Q: What is the target, and where does the binder sit on it?

A: The target is a lumazine-binding protein from Pseudomonadota, or possibly one domain of it. The binder, a nanobody, is modelled against a mostly helical site that mixes charged and hydrophobic side chains.

Q: Here is the target sequence: MTTTATASQPTCDAEQSEVLKPIEQYFLGHARDDAAPMRLAFLPTAHIESMRDGVFTSWPLDVYCERFKGTPAADEADRRRTVDWIDIGGLSAAAKITLVHGPVTFTDYFVLLKTADGWKIANKAFHGRPS

And here is the starting nanobody: QVQLQESGGGSVQAGGSLTLSCAASGYTRSTIYMGWFRQAPGKENEGVAAISRSGSLITYADSVKGRFTISRDNAKDTVYLRMNSLKPEDTAIYYCASLNAFGLGPGGAEYWGQGTQVTVSS

Predicted structure:
């Protein structure tokens, strides 16, 4: 006998796992310095955006992906990547990510959309700070 | 803090099967990647299998491919290692670990369980 009739808990756990899939591809892209997982993680229309020293930077996905050359960082074993939270509202979601990449710690905020091919990152806004 | 507790170890004859379980407790949000490692007497710790939280990223050591299967049940915060076609060389203490990075390198592990013995007799 079911004590609650809500499907939100099993549906929530299953949907969180689905939202994690593009995020895990994003982590793999960083770990391997590899554009292919990045292209699986993001919508083709995605932009990666930040403010640094008063300057706005916006990279379309293709430009962002040119940064990944297949040469993992020498300190990859010391790098850490965590999902701080995921918030799902129907076919959209947001996530906060922390990346400790050597001397710089990044905070990423993702907005994500559920597409026919699964969840994709629609935009990344980020900020880097000294670790 | 994350606490990891392995179970399911034991003695079997070669060709037999065992399933190991690893129950995680504490702040399990940080357990994105989980893995199994093993250490035979006098040998270095060796990565056996790793899995991402979604289950979409899985890797195995070459020595266990096709025989071992890693899986997880996030509702129970539990990771499993189903071991089939066991060989005497699989004899080791098996450890569950949470990982900072996806892979089989022991340097990526952050929290370790206490270990469970698997003994495979010829």
């Amino acid at each position: 006998m079911t004590t609650t009739a809500t499907a939100s808990q099993p549906t929530c756990d299953a949907e969180q796992s689905e939202v994690l899939k593009p995020i895990e591809q994003y982590f793999l892209g960083h770990a391997r310095d590899d554009a292919a997982p990045m292209r699986l993680a993001f919508l083709p229309t995605a932009h990666i955006e930040s403010m640094r020293d008063g300057v706005f930077t916006s990279w379309p996905l293709d430009v962002y992906c040119e940064r990944f050359k297949g040469t993992p960082a020498a300190d990859e074993a010391d790098r850490r990547r965590t999902v701080d939270w995921i918030d799902i509202g129907g076919l959209s979601a947001a996530a906060k990510i922390t990346l400790v990449h050597g001397p710089v710690t990044f905070t990423d905020y993702f907005v994500l959309l559920k597409t026919a091919d699964g969840w994709k990152i629609a935009n990344k806004a980020f900020h880097g700070r000294p670790s | 803090q994350v606490q990891l507790q392995e179970s399911g170890g034991g003695s079997v004859q070669a060709g037999g099967s065992l399933t190991l379980s690893c129950a995680a407790s504490g702040y399990t949000r940080s357990t994105i990647y989980m893995g199994w490692f093993r250490q035979a007497p006098g040998k270095e710790n060796e990565g056996v299998a790793a899995i991402s939280r979604s289950g979409s990223l899985i890797t195995y050591a070459d020595s266990v491919k096709g025989r071992f299967t890693i899986s997880r049940d996030n509702a129970k915060d539990t990771v499993y290692l189903r071991m089939n076609s066991l060989k005497p060389e699989d004899t080791a203490i098996y450890y569950c670990a949470s990982l900072n990075a996806f892979g089989l390198g022991p340097g990526g592990a952050e929290y370790w369980g206490q270990g469970t013995q698997v003994t495979v007799s010829s």

How do they meet?

A: Every structure and binding effect here is computed, not measured. In the binder's CDR2, S52, S54 and S56 hydrogen-bond to target E24, as does the backbone at 53 and 54. CDR1 reaches target V83 and D84, and CDR3 meets target R80. Each round makes swaps in the incumbent, the best nanobody so far, and is judged against it.

Q: What do R53L, S54G and L57A do in CDR2?

A: They rank far worse and are dropped. In the incumbent, R53 lies against target L20, S54 hydrogen-bonds to target E24, and L57 covers target E24 and L28. The variant has no reliable placement. Losing a hydroxyl and shrinking a leucine may strip support from around that glutamate, but no swap is isolated.

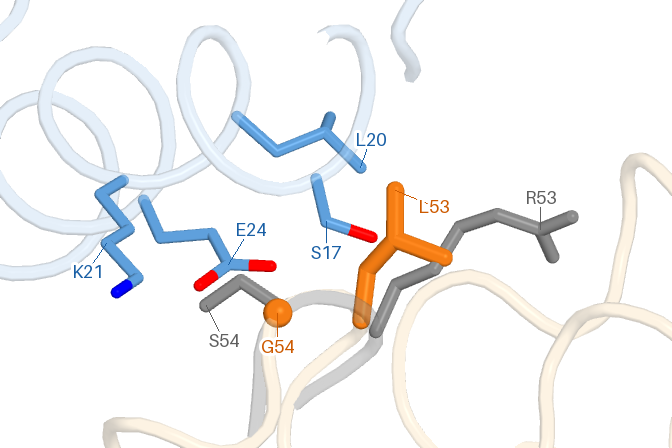
S54G and R53L are overlaid on the earlier pose near target S17, L20, K21 and E24, with old side chains gray, new ones orange and target residues blue. Dashes in these pictures mark polar contacts in a single prediction; some don't hold up in repeat predictions, and the text doesn't count them.

Q: And S52N, S56R and L57Y, in the same loop?

A: These come out far behind in the prediction, so the starting design stays. Both serines hydrogen-bond to target E24, which binder L57 also touches. Every replacement is larger, so crowding is plausible, though the new pose is too uncertain to show it.

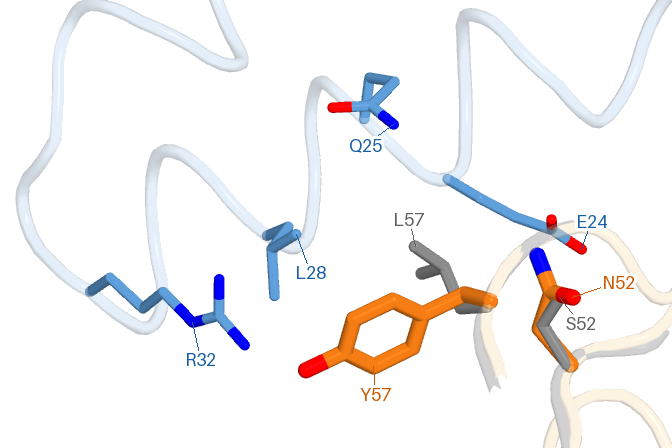
L57Y and S52N are overlaid on the earlier pose beside target E24, Q25, L28 and R32.

Q: How does A101L fare in CDR3?

A: It is expected to hurt badly and is not kept. The alanine only grazes target E76, and with leucine no dependable pose emerges. A light contact need not mean there is room for a branched side chain.

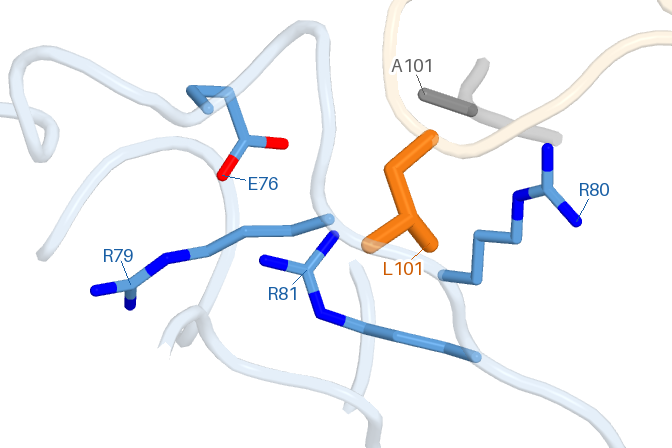
A101L is superimposed on the earlier pose near target E76, R79, R80 and R81.

Q: What about N100T with G108R?

A: The pair is predicted to improve binding and becomes part of the incumbent. In CDR3, threonine rests against target R80 as asparagine does. G108 has no stable target contact, whereas arginine just reaches target E76. Their opposite charges may help, but either swap could be responsible.

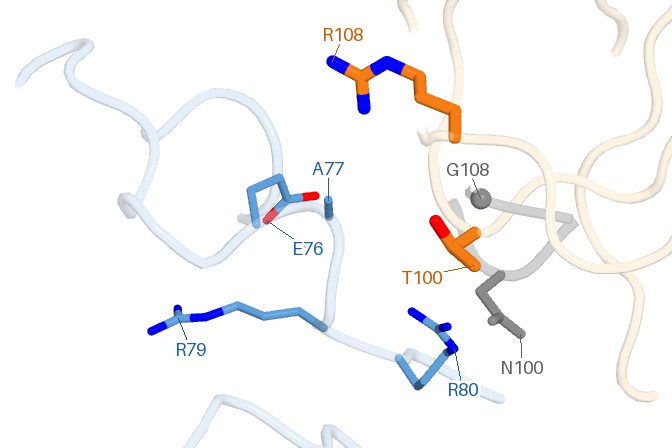
N100T and G108R appear with target E76, A77, R79 and R80.

Q: What happens with Y33Q and F102R?

A: The predicted effect is strongly negative, and both are discarded. Y33 in CDR1 skims target E24, F27 and L28, while F102 in CDR3 packs against that leucine. The variant cannot be placed with confidence. Arginine probably suits this hydrophobic contact poorly, though losing the tyrosine ring could also matter.

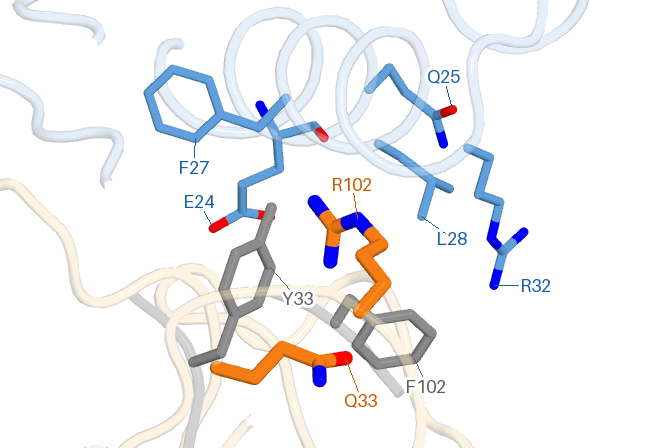
F102R and Y33Q are overlaid on the earlier pose near target E24, Q25, F27, L28 and R32.

Q: How does A101S compare?

A: It ranks worse, so alanine stays. In this incumbent, alanine lightly touches target A31, E76 and R81, and serine keeps only the E76 contact. Taken with the leucine result, this suggests a position suited to something both small and nonpolar.

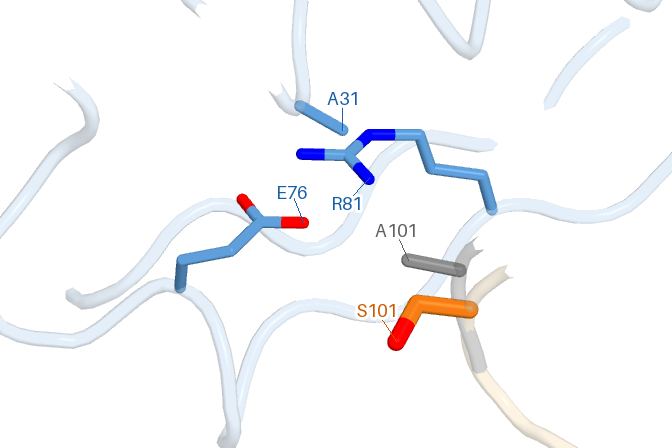
A101S is shown with target A31, E76 and R81.

Q: What comes of R53Y, L57Q and T100E?

A: They are predicted to impair binding severely, and none is kept. The original residues rest on target L20, on E24 and L28, and on R80, respectively. Glutamate might seem a natural partner for that arginine, but there is no trustworthy pose to support the pairing or to apportion blame.

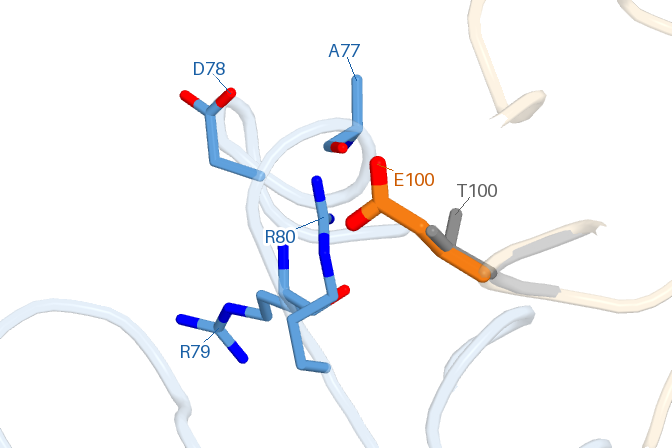
T100E is laid over the earlier pose beside target A77, D78, R79 and R80.

Q: And I32L in CDR1?

A: It comes out ahead in the prediction and is carried forward. Isoleucine only brushes target E24, F27 and V83, while leucine settles against F27. The two are equal in size, but leucine branches farther from the backbone, which probably fits the aromatic ring better.

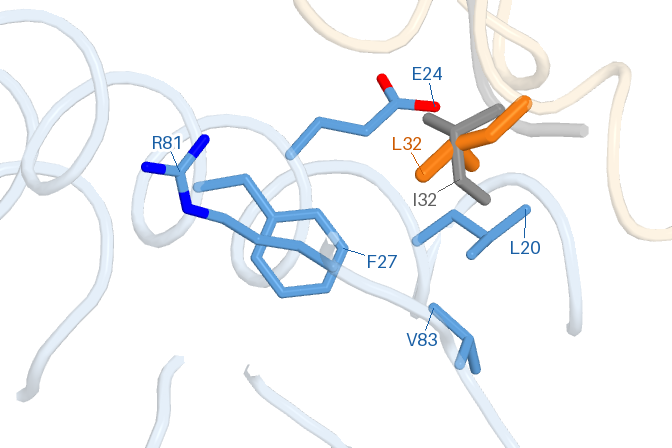
I32L appears among target L20, E24, F27, R81 and V83.

Q: What does R53Y do alone?

A: Its predicted effect is negative, so arginine remains. Either side chain lies against target L20, and the backbone hydrogen bond to target E24 persists. These contacts do not explain the drop.

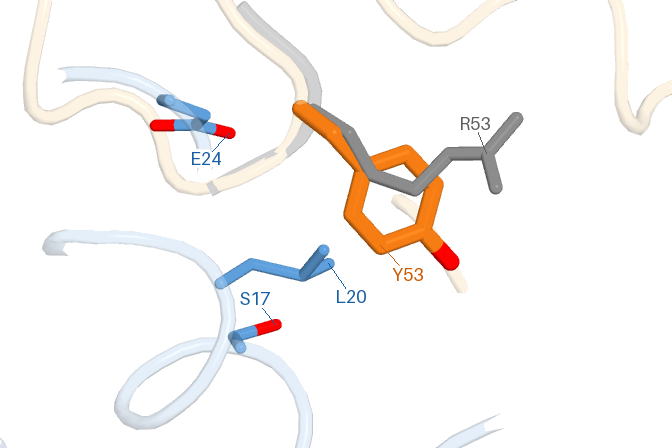
R53Y is shown with target S17, L20 and E24.

Q: How about R53K with P106V?

A: This round ranks about level, leaving the incumbent in place. Lysine, long and positive like arginine, keeps the contacts with target L20 and E24. Position 106 in CDR3 has no lasting target contact either way. Elsewhere, binder E110 gains packing against target R80, while binder R108 loses the salt bridge it now makes to target E76 in the incumbent.

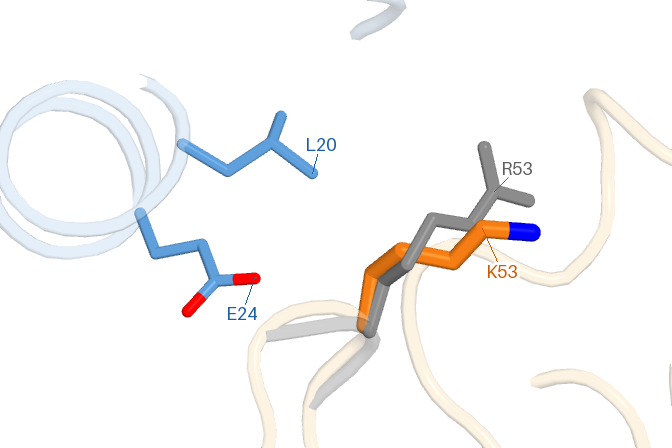
R53K appears beside target L20 and E24.

Q: What follows from L57K and T100Y?

A: They rank far worse and are set aside. Binder L57 sits against target L28, and binder T100 against target R80; the variant's placement is unresolved. Lysine brings charge to a hydrophobic contact, and tyrosine brings bulk where threonine and asparagine both fit. Either could be the trouble.

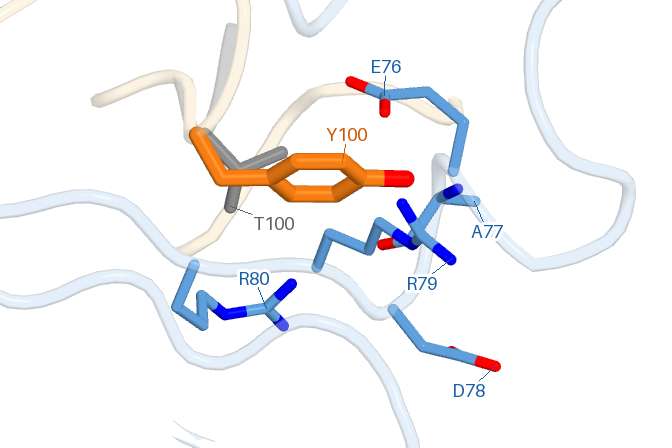
T100Y is superimposed on the earlier pose near target E76, A77, D78, R79 and R80.

Q: What is the effect of T31I?

A: It is predicted to be roughly neutral and is not adopted. Neither residue at this CDR1 position holds a steady contact with the target, so the added hydrophobic surface presumably goes unused.

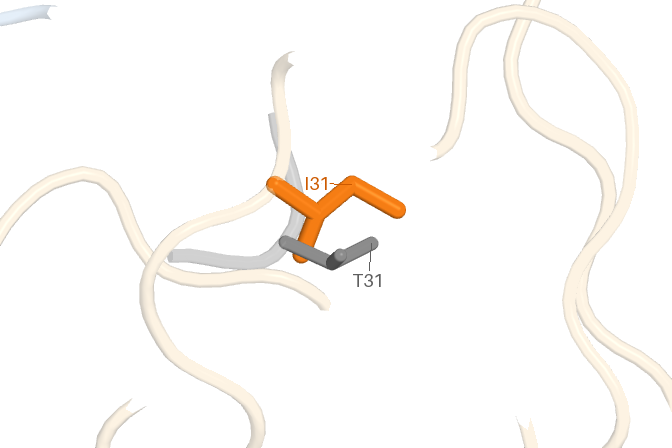
T31I is shown with no target residue near enough to draw.

Q: And Y33F together with R108T?

A: They fall far behind in the prediction, and the incumbent stands. Binder Y33, at the edge of target E24 and F27, loses its hydroxyl, and threonine cannot replace the salt bridge from binder R108 to target E76. No convincing pose results. That bridge also disappears in the level R53K and P106V round, which casts suspicion on the hydroxyl without isolating it.

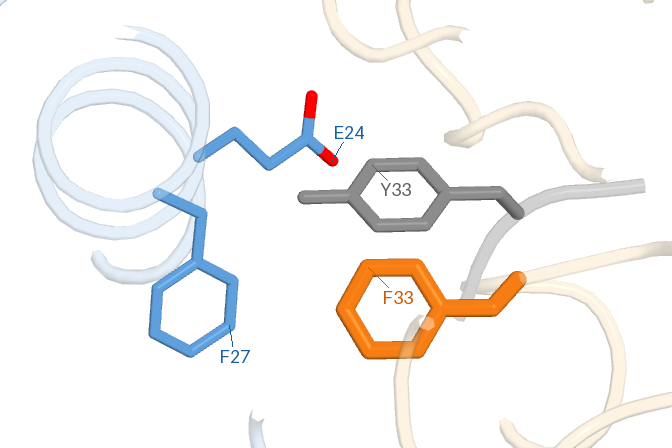
Y33F appears with target E24 and F27.

Q: Where does S56A land?

A: It ranks about the same, so serine stays. Alanine keeps the packing against target K21 but gives up the hydrogen bond to target E24. That bond seems dispensable while the rest of CDR2 holds the glutamate.

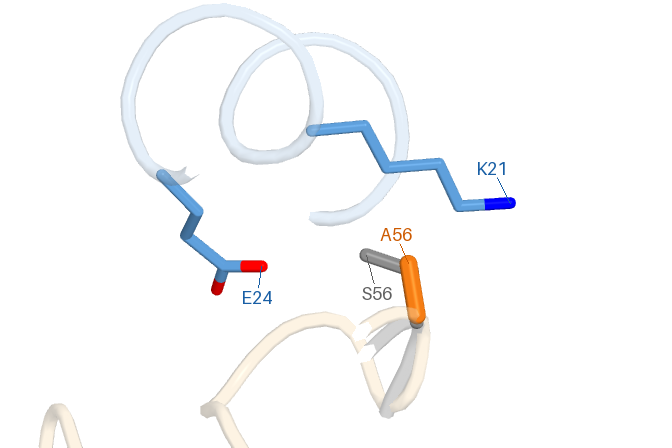
S56A is shown beside target K21 and E24.

Q: What do T31I, R53F and G103L do together?

A: They are expected to hurt and are left out. Phenylalanine preserves the contacts with target L20 and E24, and binder positions 31 and 103 make no steady contact before or after. Binder R108 even gains a hydrogen bond to the backbone of target E76, so the contacts leave the decline unexplained. Given R53Y, an aromatic ring at 53 is a suspect, though G103L may contribute.

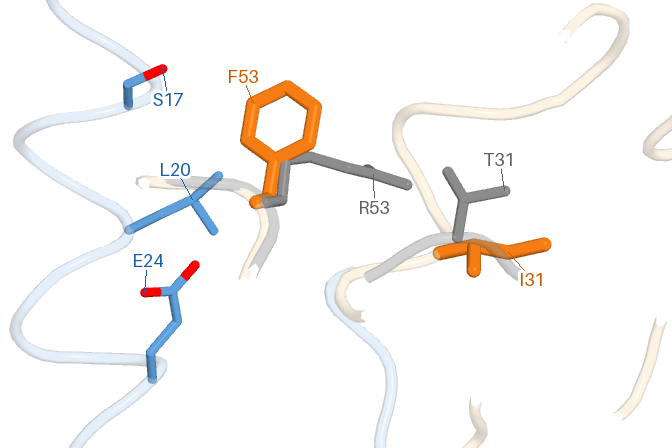
R53F and T31I appear with target S17, L20 and E24.

Q: What if R53K is combined with S56A?

A: The prediction is essentially unchanged, and so is the incumbent. Lysine retains the packing on target L20 and the backbone bond to target E24. Alanine stays against target K21 without serine's bond to E24. Both swaps again look tolerated.

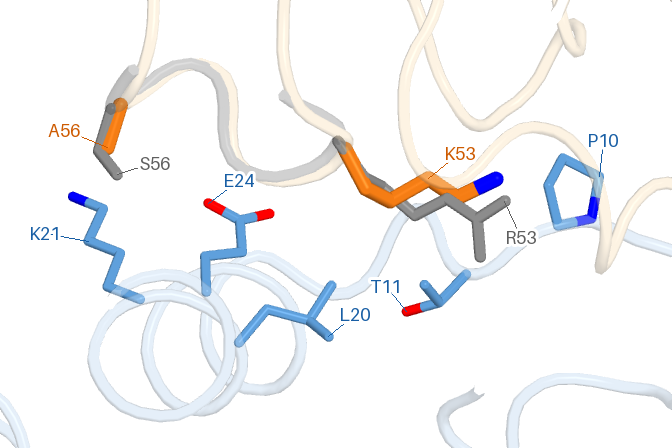
R53K and S56A are shown with target P10, T11, L20, K21 and E24.

Q: How does S52G turn out?

A: It is predicted to impair binding greatly and is rejected. Serine packs and hydrogen-bonds with target E24, which glycine hardly reaches. Binder S56 also loses its bond to that glutamate, and binder R108 its salt bridge to target E76, although binder S54 gains contact with target L20. S52 may therefore organize the loop as well as supply a hydroxyl.

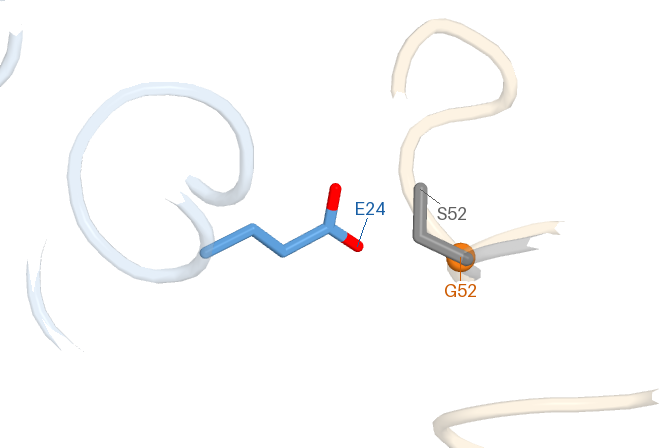
S52G appears next to target E24.

Q: What about S30N, R53K and G105E?

A: The predicted effect is positive, making this the new incumbent. Lysine keeps arginine's contacts with target L20 and E24, while position 30 in CDR1 and position 105 in CDR3 have no consistent target contact in either form. The contacts offer no explanation, and no single swap can take the credit.

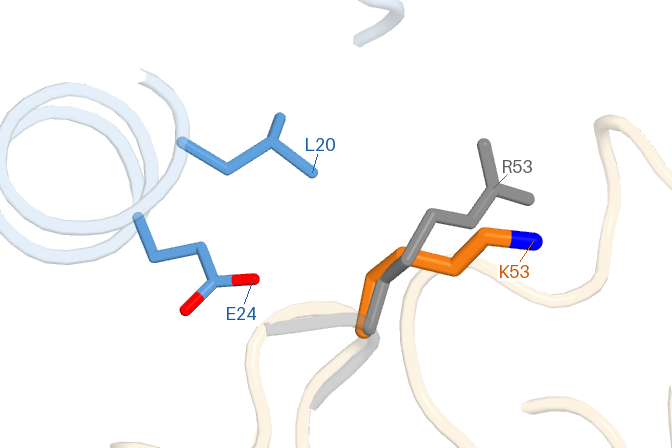
R53K is shown near target L20 and E24.

Q: Which design ranks best overall?

A: That incumbent, which carries S30N, I32L, R53K, N100T, G105E and G108R. It ranks far better than the start, and its interface is predicted with confidence.

Its sequence is: QVQLQESGGGSVQAGGSLTLSCAASGYTRNTLYMGWFRQAPGKENEGVAAISKSGSLITYADSVKGRFTISRDNAKDTVYLRMNSLKPEDTAIYYCASLTAFGLEPGRAEYWGQGTQVTVSS

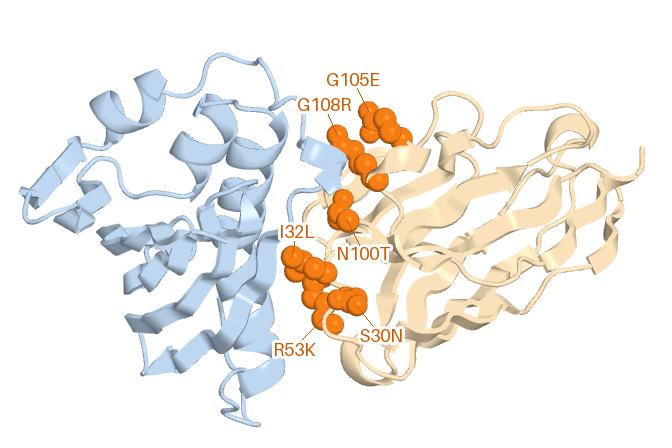
The whole final complex shows the target in pale blue and the binder in pale orange, with side chains that differ from the start as orange spheres.

Q: What does this target want from a binder?

A: The predictions favor a CDR2 that surrounds target E24 with hydrogen bonds, from the S52 and S54 hydroxyls and the backbone at 53 and 54. Serine matters at binder position 52, whereas 56 accepts alanine. At 53, arginine or lysine suits the spot against target L20.

Nearby, they favor hydrophobic packing, with binder L32 against target F27, and binder L57 and F102 against target L28. Of these, only L32 is supported by a lone swap. In CDR3, the best design sets a compact T100 against target R80, which also forms a salt bridge with binder E110.

The predictions argue against glycine at binder position 52, aromatic rings at 53, and leucine or serine in place of A101. Replacing binder Y33, L57, F102 or R108, or putting glutamate or tyrosine at 100, also looks risky, although that evidence comes only from combined swaps.